Scientist: The target is a response regulator receiver protein from Bacillota, possibly just one domain of it: MTKNIALCGIEEELVSTLEHCGEFRLLRFGDEPERRGDVKLAYFLRDGPPVAFAIVGYPGAKGLTACDYLRTQNRALPILWLCSRREFEPEAKRIGVTFYGTGPPNTEQTIQGILKTIHTRVSEGGTT

The starting design is an 84-residue minibinder: QKKKKYSKKEIKKKLSPIRKKVEKKEGKKLSEKLLKALFAQMFAIASDVFPDLSKSLVKEMTKEYVKSPSGIIDFIDLMDRRLQ

Predicted complex (target, then binder):
């Protein structure tokens, strides 16, 4: 069964790279004038097919806001937050999201770290 | 010495009237005058709720949330959860 991975606030270049690397279905939730991407994802989590994992790519306080909102809407969803500002890490832990301190987005190192995290979390989620 | 600390009850008392006022405006655009006033109030309250975050970081959070009635309500809810 192909697992769904939600991408919230993820740039097109990173999406394209992830599509080449995995056997999972990527679902994209970007901002629109009338609705934030995290809000759209939250609605999808209620009414749509199961989502095994979410990646949030908004920087700084916007990313924290999205992660917090998603956690209030879904307590179990594994969330990886791509953020280069480590001062957010303590609050990310309190929200219950995996903080991934990135360099510039779309570097090979960042992509491999994301793939490893997804693989680990999808495998563990299958048994626990 | 310099850290102002409000109790959980005091902070909730500050948030309740803001929530009520903002709930009446849900689905509506907030005036810039009201947004500026709400920003100042919310930033002051949030600074006490998140003492381990820098002032500039708390200001950035406040700016992100205080854009619409729903955003302000989300920020109040975040602070309520943090006060648990």
């Amino acid at each position: 069964m192909t697992k769904n991975i939600a991408l919230c606030g993820i740039e097109e270049e990173l999406v394209s790279t992830l599509e080449h690397c995995g056997e999972f279905r990527l679902l994209r939730f970007g901002d629109e004038p009338e609705r934030r991407g995290d809000v759209k994802l939250a609605y999808f989590l209620r009414d749509g097919p199961p989502v095994a994992f979410a990646i949030v790519g908004y920087p700084g306080a916007k990313g924290l806001t999205a992660c917090d909102y998603l956690r209030t809407q879904n307590r179990a969803l594994p969330i990886l937050w791509l953020c280069s500002r480590r001062e957010f890490e303590p609050e990310a832990k309190r929200i219950g999201v995996t903080f991934y301190g990135t360099g510039p987005p779309n570097t090979e190192q960042t992509i491999q770290g994301i793939l490893k995290t997804i693989h680990t979390r999808v495998s563990e989620g299958g048994t626990t | 010495q310099k850290k102002k600390k409000y109790s959980k009850k005091e902070i909730k008392k500050k948030l309740s009237p803001i929530r009520k006022k903002v709930e009446k405006k849900e689905g509506k655009k907030l005036s810039e005058k009201l947004l500026k006033a709400l920003f100042a109030q919310m930033f002051a309250i949030a600074s006490d709720v998140f003492p381990d975050l820098s002032k500039s970081l708390v200001k950035e959070m406040t700016k992100e949330y205080v854009k619409s009635p729903s955003g302000i309500i989300d920020f109040i809810d975040l602070m309520d959860r943090r006060l648990q």

How does it sit on the target?

Colleague: It has no placement we can trust, so we can't yet assign contacts. All the structures and binding effects here are computed, and none is measured.

Scientist: What about methionine in place of Glu60 and alanine in place of Glu64, in the binder's third helix?

Colleague: Predicted binding is weaker. Two negative charges go, but neither version docks convincingly, so contacts can't explain the loss.

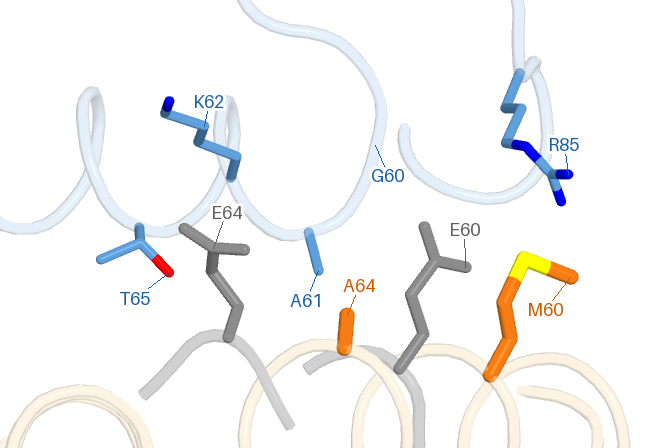
Binder Met60 and Ala64 near target Ala61, Lys62 and Arg85, with old side chains gray, new ones orange and target residues blue. The close-ups each come from a single predicted structure, whose polar contacts are dashed; a bond that most other predictions lack is treated as absent in the text.

Scientist: Proline in place of the binder's Leu57, with leucine in place of Arg82 in its fourth helix?

Colleague: This mutant is predicted to bind more weakly, still without a reliable pose. Proline may disturb the third helix, though its effect isn't isolated.

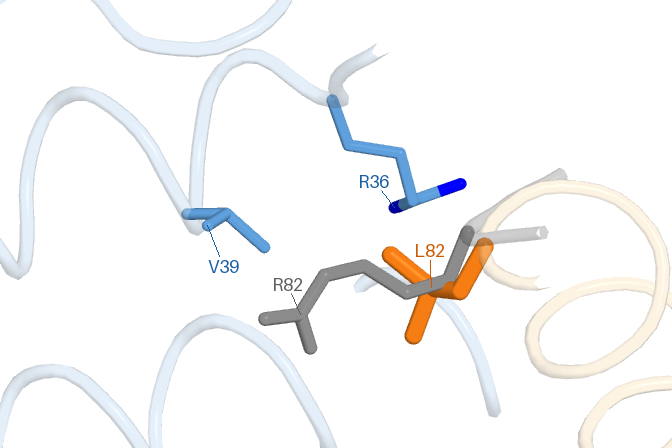
Leucine in place of binder Arg82, with target Arg36 and Val39.

Scientist: And glutamine in place of Met61 with asparagine in place of Asp74, in the binder's third and fourth helices?

Colleague: Predicted binding weakens. One position turns polar and the other loses its charge, while the placement stays uncertain.

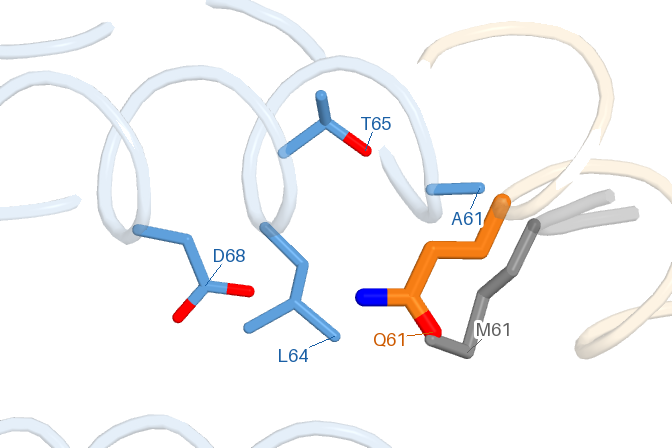
Glutamine in place of binder Met61, with target Ala61, Leu64, Thr65 and Asp68.

Scientist: Suppose the binder has isoleucine in place of Phe50, serine in place of Glu60 and arginine in place of Leu78.

Colleague: Weaker binding is predicted. The mutations span a loop and two helices, and no dependable interface tells us which matters.

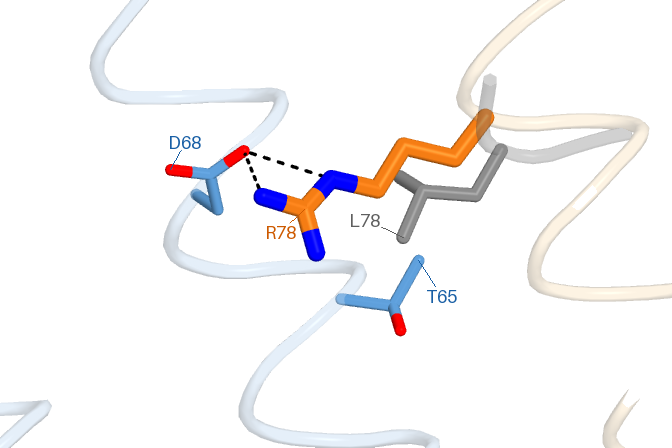
Arginine in place of binder Leu78, with target Thr65 and Asp68.

Scientist: What does lysine in place of Arg81 do, in the binder's fourth helix?

Colleague: It makes predicted binding weaker despite keeping the charge. Arginine's broader, hydrogen-bonding tip may matter, but no trustworthy contacts show that here.

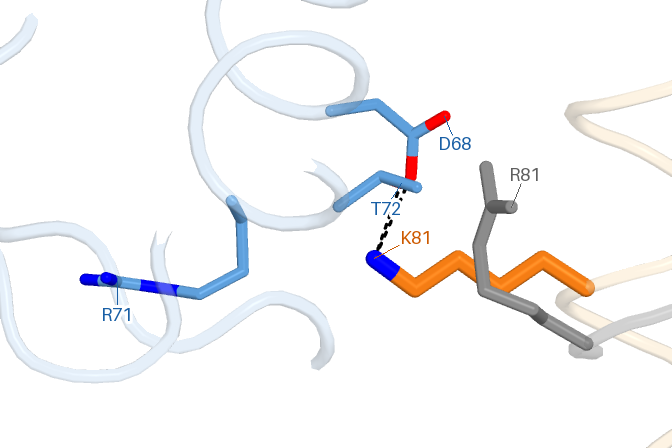
Lysine in place of binder Arg81, with target Asp68, Arg71 and Thr72.

Scientist: How about asparagine in place of the binder's Leu57, and phenylalanine in place of both Glu64 and Arg82?

Colleague: The prediction is weaker binding. Trading two charged side chains for rings and a leucine for an amide leaves the docking unresolved.

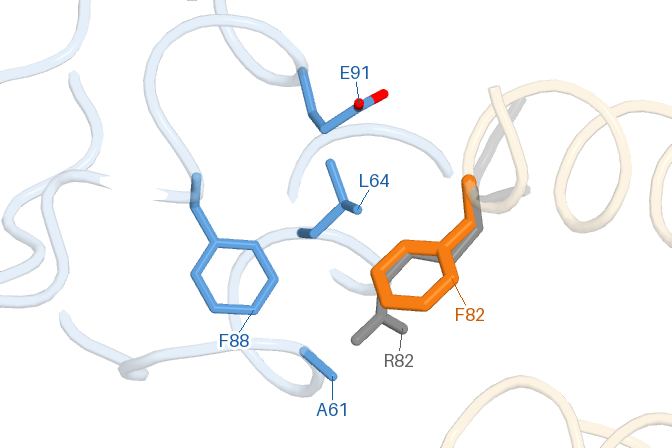
Phenylalanine in place of binder Arg82, with target Leu64, Phe88 and Glu91.

Scientist: And glutamine in place of the binder's Arg81?

Colleague: Predicted binding is weaker, and the pose remains unclear. Since neither lysine nor neutral glutamine matches arginine, I infer that this position favors arginine's particular chemistry.

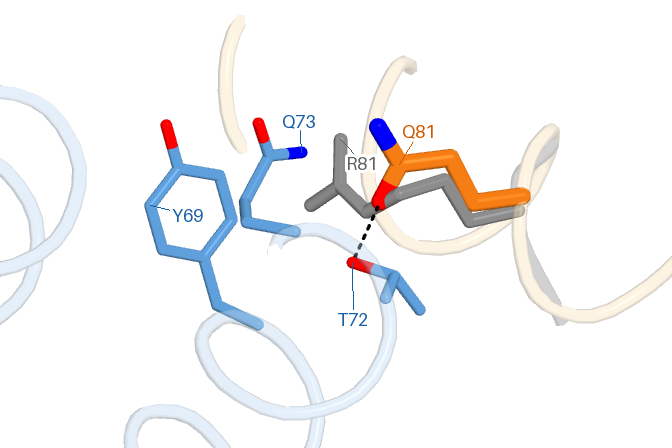
Glutamine in place of binder Arg81, with target Tyr69, Thr72 and Gln73.

Scientist: Take arginine in place of Glu60, threonine in place of Glu64 and tryptophan in place of Tyr65, all in the binder's third helix.

Colleague: Together they give weaker predicted binding. The helix becomes more positive and gains a larger ring, but there are no firm contacts to interpret.

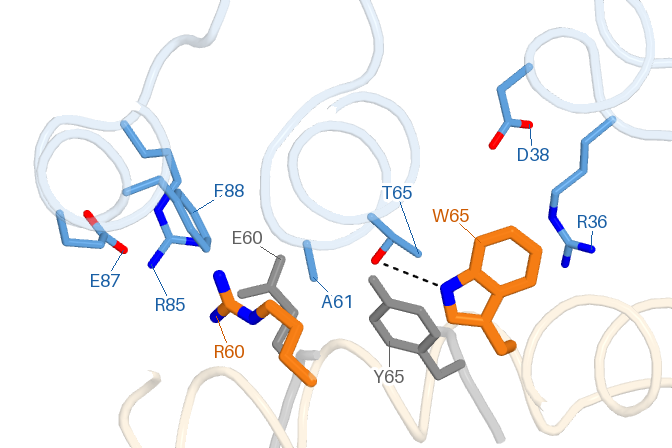
Tryptophan in place of binder Tyr65 and arginine in place of Glu60, with target Ala61, Thr65, Arg85 and Glu87.

Scientist: What about aspartate in place of the binder's Glu64, with lysine in place of Arg81?

Colleague: Binding is predicted to be weaker, with the placement still in doubt. The lysine is already unfavorable alone, so we can't blame the shorter acid.

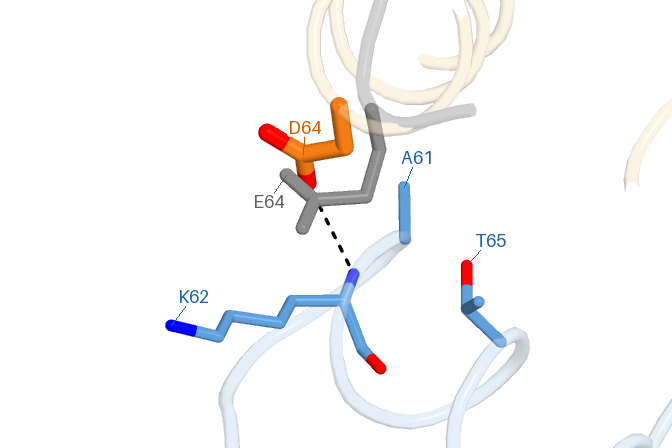
Aspartate in place of binder Glu64, with target Ala61, Lys62 and Thr65.

Scientist: Leucine in place of the binder's Glu60, and arginine in place of Tyr65?

Colleague: Predicted binding comes out weaker, and no clear pose emerges. Every mutant lacking Glu60 has lost ground so far, though always with other mutations present.

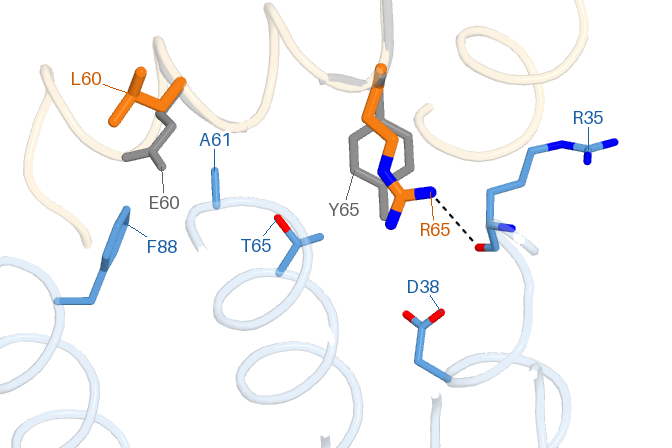
Arginine in place of binder Tyr65 and leucine in place of Glu60, with target Ala61, Thr65 and Phe88.

Scientist: And methionine in place of the binder's Leu57?

Colleague: Predicted binding is essentially unchanged. The side chains are similarly sized and hydrophobic, and neither gives a settled pose. The starting design remains the running best.

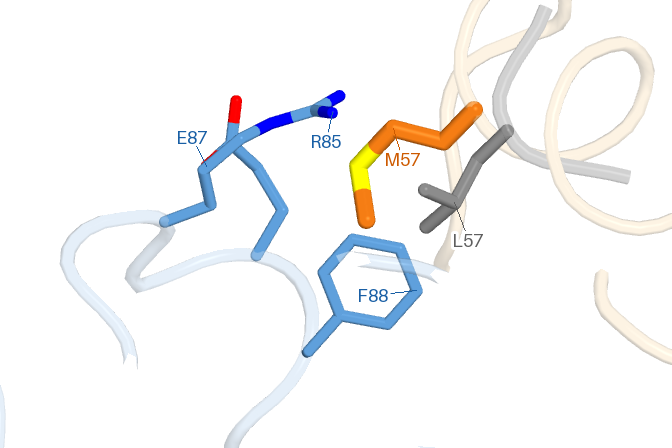
Methionine in place of binder Leu57, with target Arg85, Glu87 and Phe88.

Scientist: What happens with phenylalanine in place of Leu53, in a binder loop, and tyrosine in place of Leu78, in the fourth helix?

Colleague: Predicted binding is stronger, and the binder now takes a definite position. Its Phe53 rests against the target's Glu91. Its Tyr78 lies against the target's Leu64, Asp68, Glu91 and Ile95, and hydrogen-bonds to Glu91.

Tyrosine plausibly suits this mixed patch, offering a ring to the nonpolar surfaces and a hydroxyl that leucine lacks to the acid. We can't divide the credit between the mutations, and both carry forward into the running best.

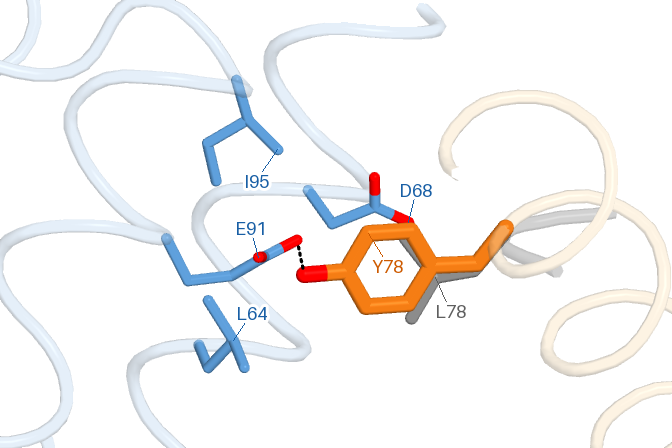
Tyrosine in place of binder Leu78, with target Leu64, Asp68, Glu91 and Ile95.

Scientist: On that design, what about serine in place of the binder's Tyr65?

Colleague: Predicted binding is stronger still. The tyrosine sits against the target's Thr65, whereas serine only grazes the target's Ala61.

The neighbors rearrange too. Binder Met61 trades target Leu64 for Phe88, binder Tyr78 reaches target Thr65, and the hydrogen bond to the target's Ala61 backbone passes from binder Glu60 to Glu64. Removing the large ring may let the helix settle differently. This mutant becomes the running best.

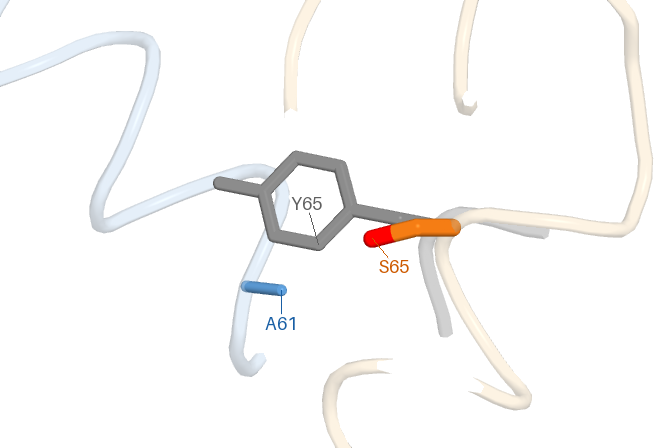
Serine in place of binder Tyr65, with target Ala61.

Scientist: Now asparagine in place of the binder's Pro51, valine in place of Met61 and histidine in place of Ser65?

Colleague: Predicted binding is much stronger. Binder position 51, in the loop, has no lasting target contact before or after. Where Met61 touches the target's Ala61 and Phe88, valine nestles against its Leu64. Histidine reaches the target's Thr65, giving up serine's glancing contact with Ala61.

Binder Glu60 now leans on target Ala61 and takes the backbone hydrogen bond back from binder Glu64. There are possible costs: binder Tyr78 leaves target Leu64 and Thr65, and binder Asp52 approaches the similarly charged target Glu91.

A compact hydrophobic side chain and a ring smaller than tyrosine's may fit this target helix well, but no mutation is isolated. All three join the running best.

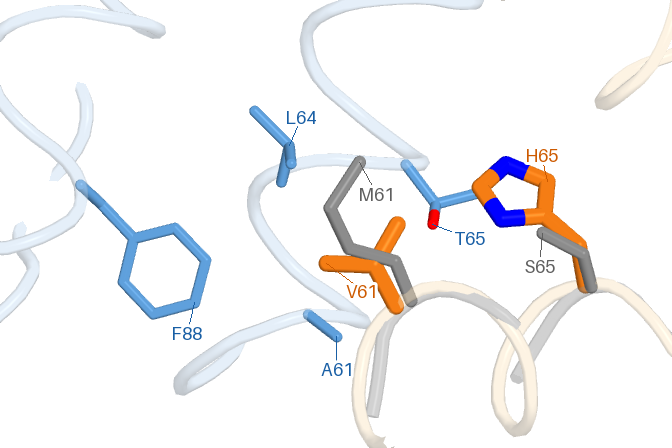
Valine in place of binder Met61 and histidine in place of Ser65, with target Ala61, Leu64, Thr65 and Phe88.

Scientist: What about valine in place of the binder's Leu57?

Colleague: That makes predicted binding far weaker. Leucine lies against the target's Glu87 and Phe88, while valine meets Phe88 and Glu91 in a shifted pose. Binder Glu60 loses both its packing and its hydrogen bond with target Ala61.

Binder Phe53 gains target Leu64 and Ile95, and binder Asp52 leaves target Glu91 and forms a backbone hydrogen bond with Arg94, but these don't compensate. Valine may be too short to hold the helix in place. That fits the longer methionine being tolerated, albeit in a design with no settled pose.

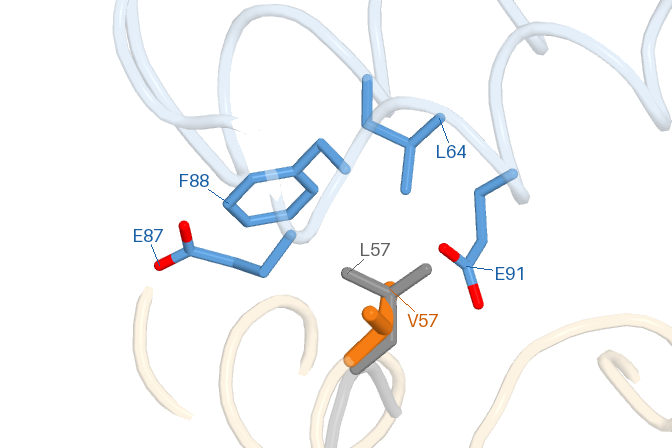
Valine in place of binder Leu57, with target Leu64, Glu87, Phe88 and Glu91.

Scientist: And threonine in place of the binder's Glu60?

Colleague: Much weaker binding is predicted. Glutamate rests on the target's Ala61, hydrogen-bonds to its backbone and forms a salt bridge with the target's Arg85. Threonine merely brushes target Arg85, Glu87 and Phe88.

The binder shifts: its Leu57 leaves target Glu87 for Leu64 and Glu91, and its Val61 moves from target Leu64 to Ala61. Glutamate's reach and negative charge probably anchor this helix, consistent with the earlier losses in mutants that replace it.

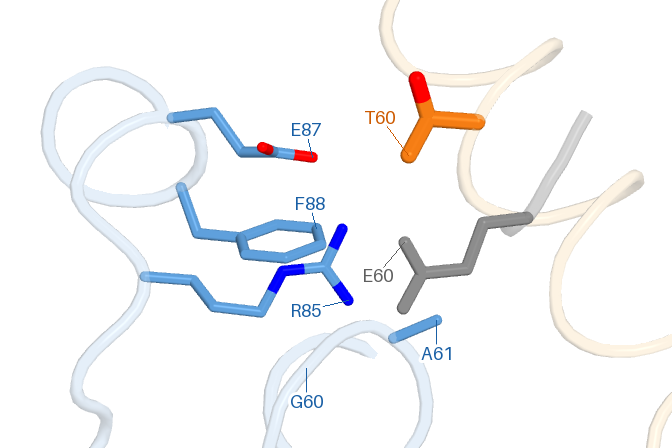
Threonine in place of binder Glu60, with target Ala61, Arg85, Glu87 and Phe88.

Scientist: Which design is best overall?

Colleague: The one with Asn51, Phe53, Val61, His65 and Tyr78. It has a well-defined modelled interface and far stronger predicted binding than the start: QKKKKYSKKEIKKKLSPIRKKVEKKEGKKLSEKLLKALFAQMFAIASDVFNDFSKSLVKEVTKEHVKSPSGIIDFIDYMDRRLQ

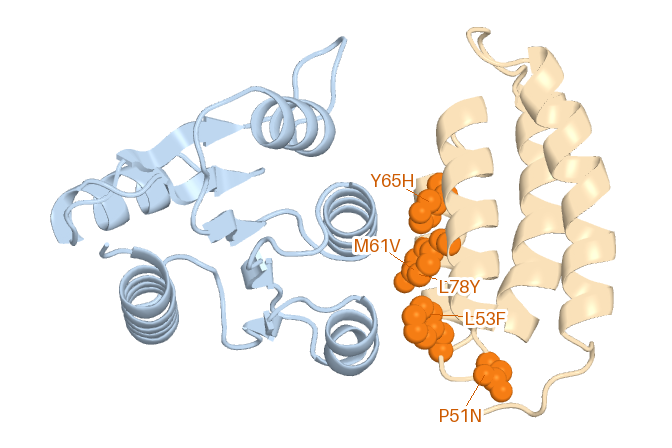
The whole final complex, with the target pale blue, the binder pale orange and side chains that differ from the start as orange spheres.

Scientist: So what does this target want from a binder?

Colleague: On the binder's third helix, the predictions favor glutamate at 60, reaching target Arg85 and the Ala61 backbone, and a leucine-sized hydrophobic residue at 57, against target Glu87 and Phe88. Shortening these to threonine and valine, respectively, is costly. With less direct evidence, they favor binder Val61 against target Leu64, Glu64 against target Ala61 and Lys62, and His65 against target Thr65. Tyrosine at 65 is best avoided.

Around the target's Glu91, they favor aromatic residues at binder positions 53 and 78, with tyrosine at 78 supplying a hydrogen bond. Binder Arg82 forms a salt bridge with that same glutamate, while Arg81 pairs with target Asp68 and rests on Thr72. Lysine and glutamine at 81 fare worse in the starting design.

Two like-charge pairs remain, binder Asp52 near target Glu91 and binder Arg82 near target Arg94, and no mutant shows whether relieving either alone would strengthen predicted binding.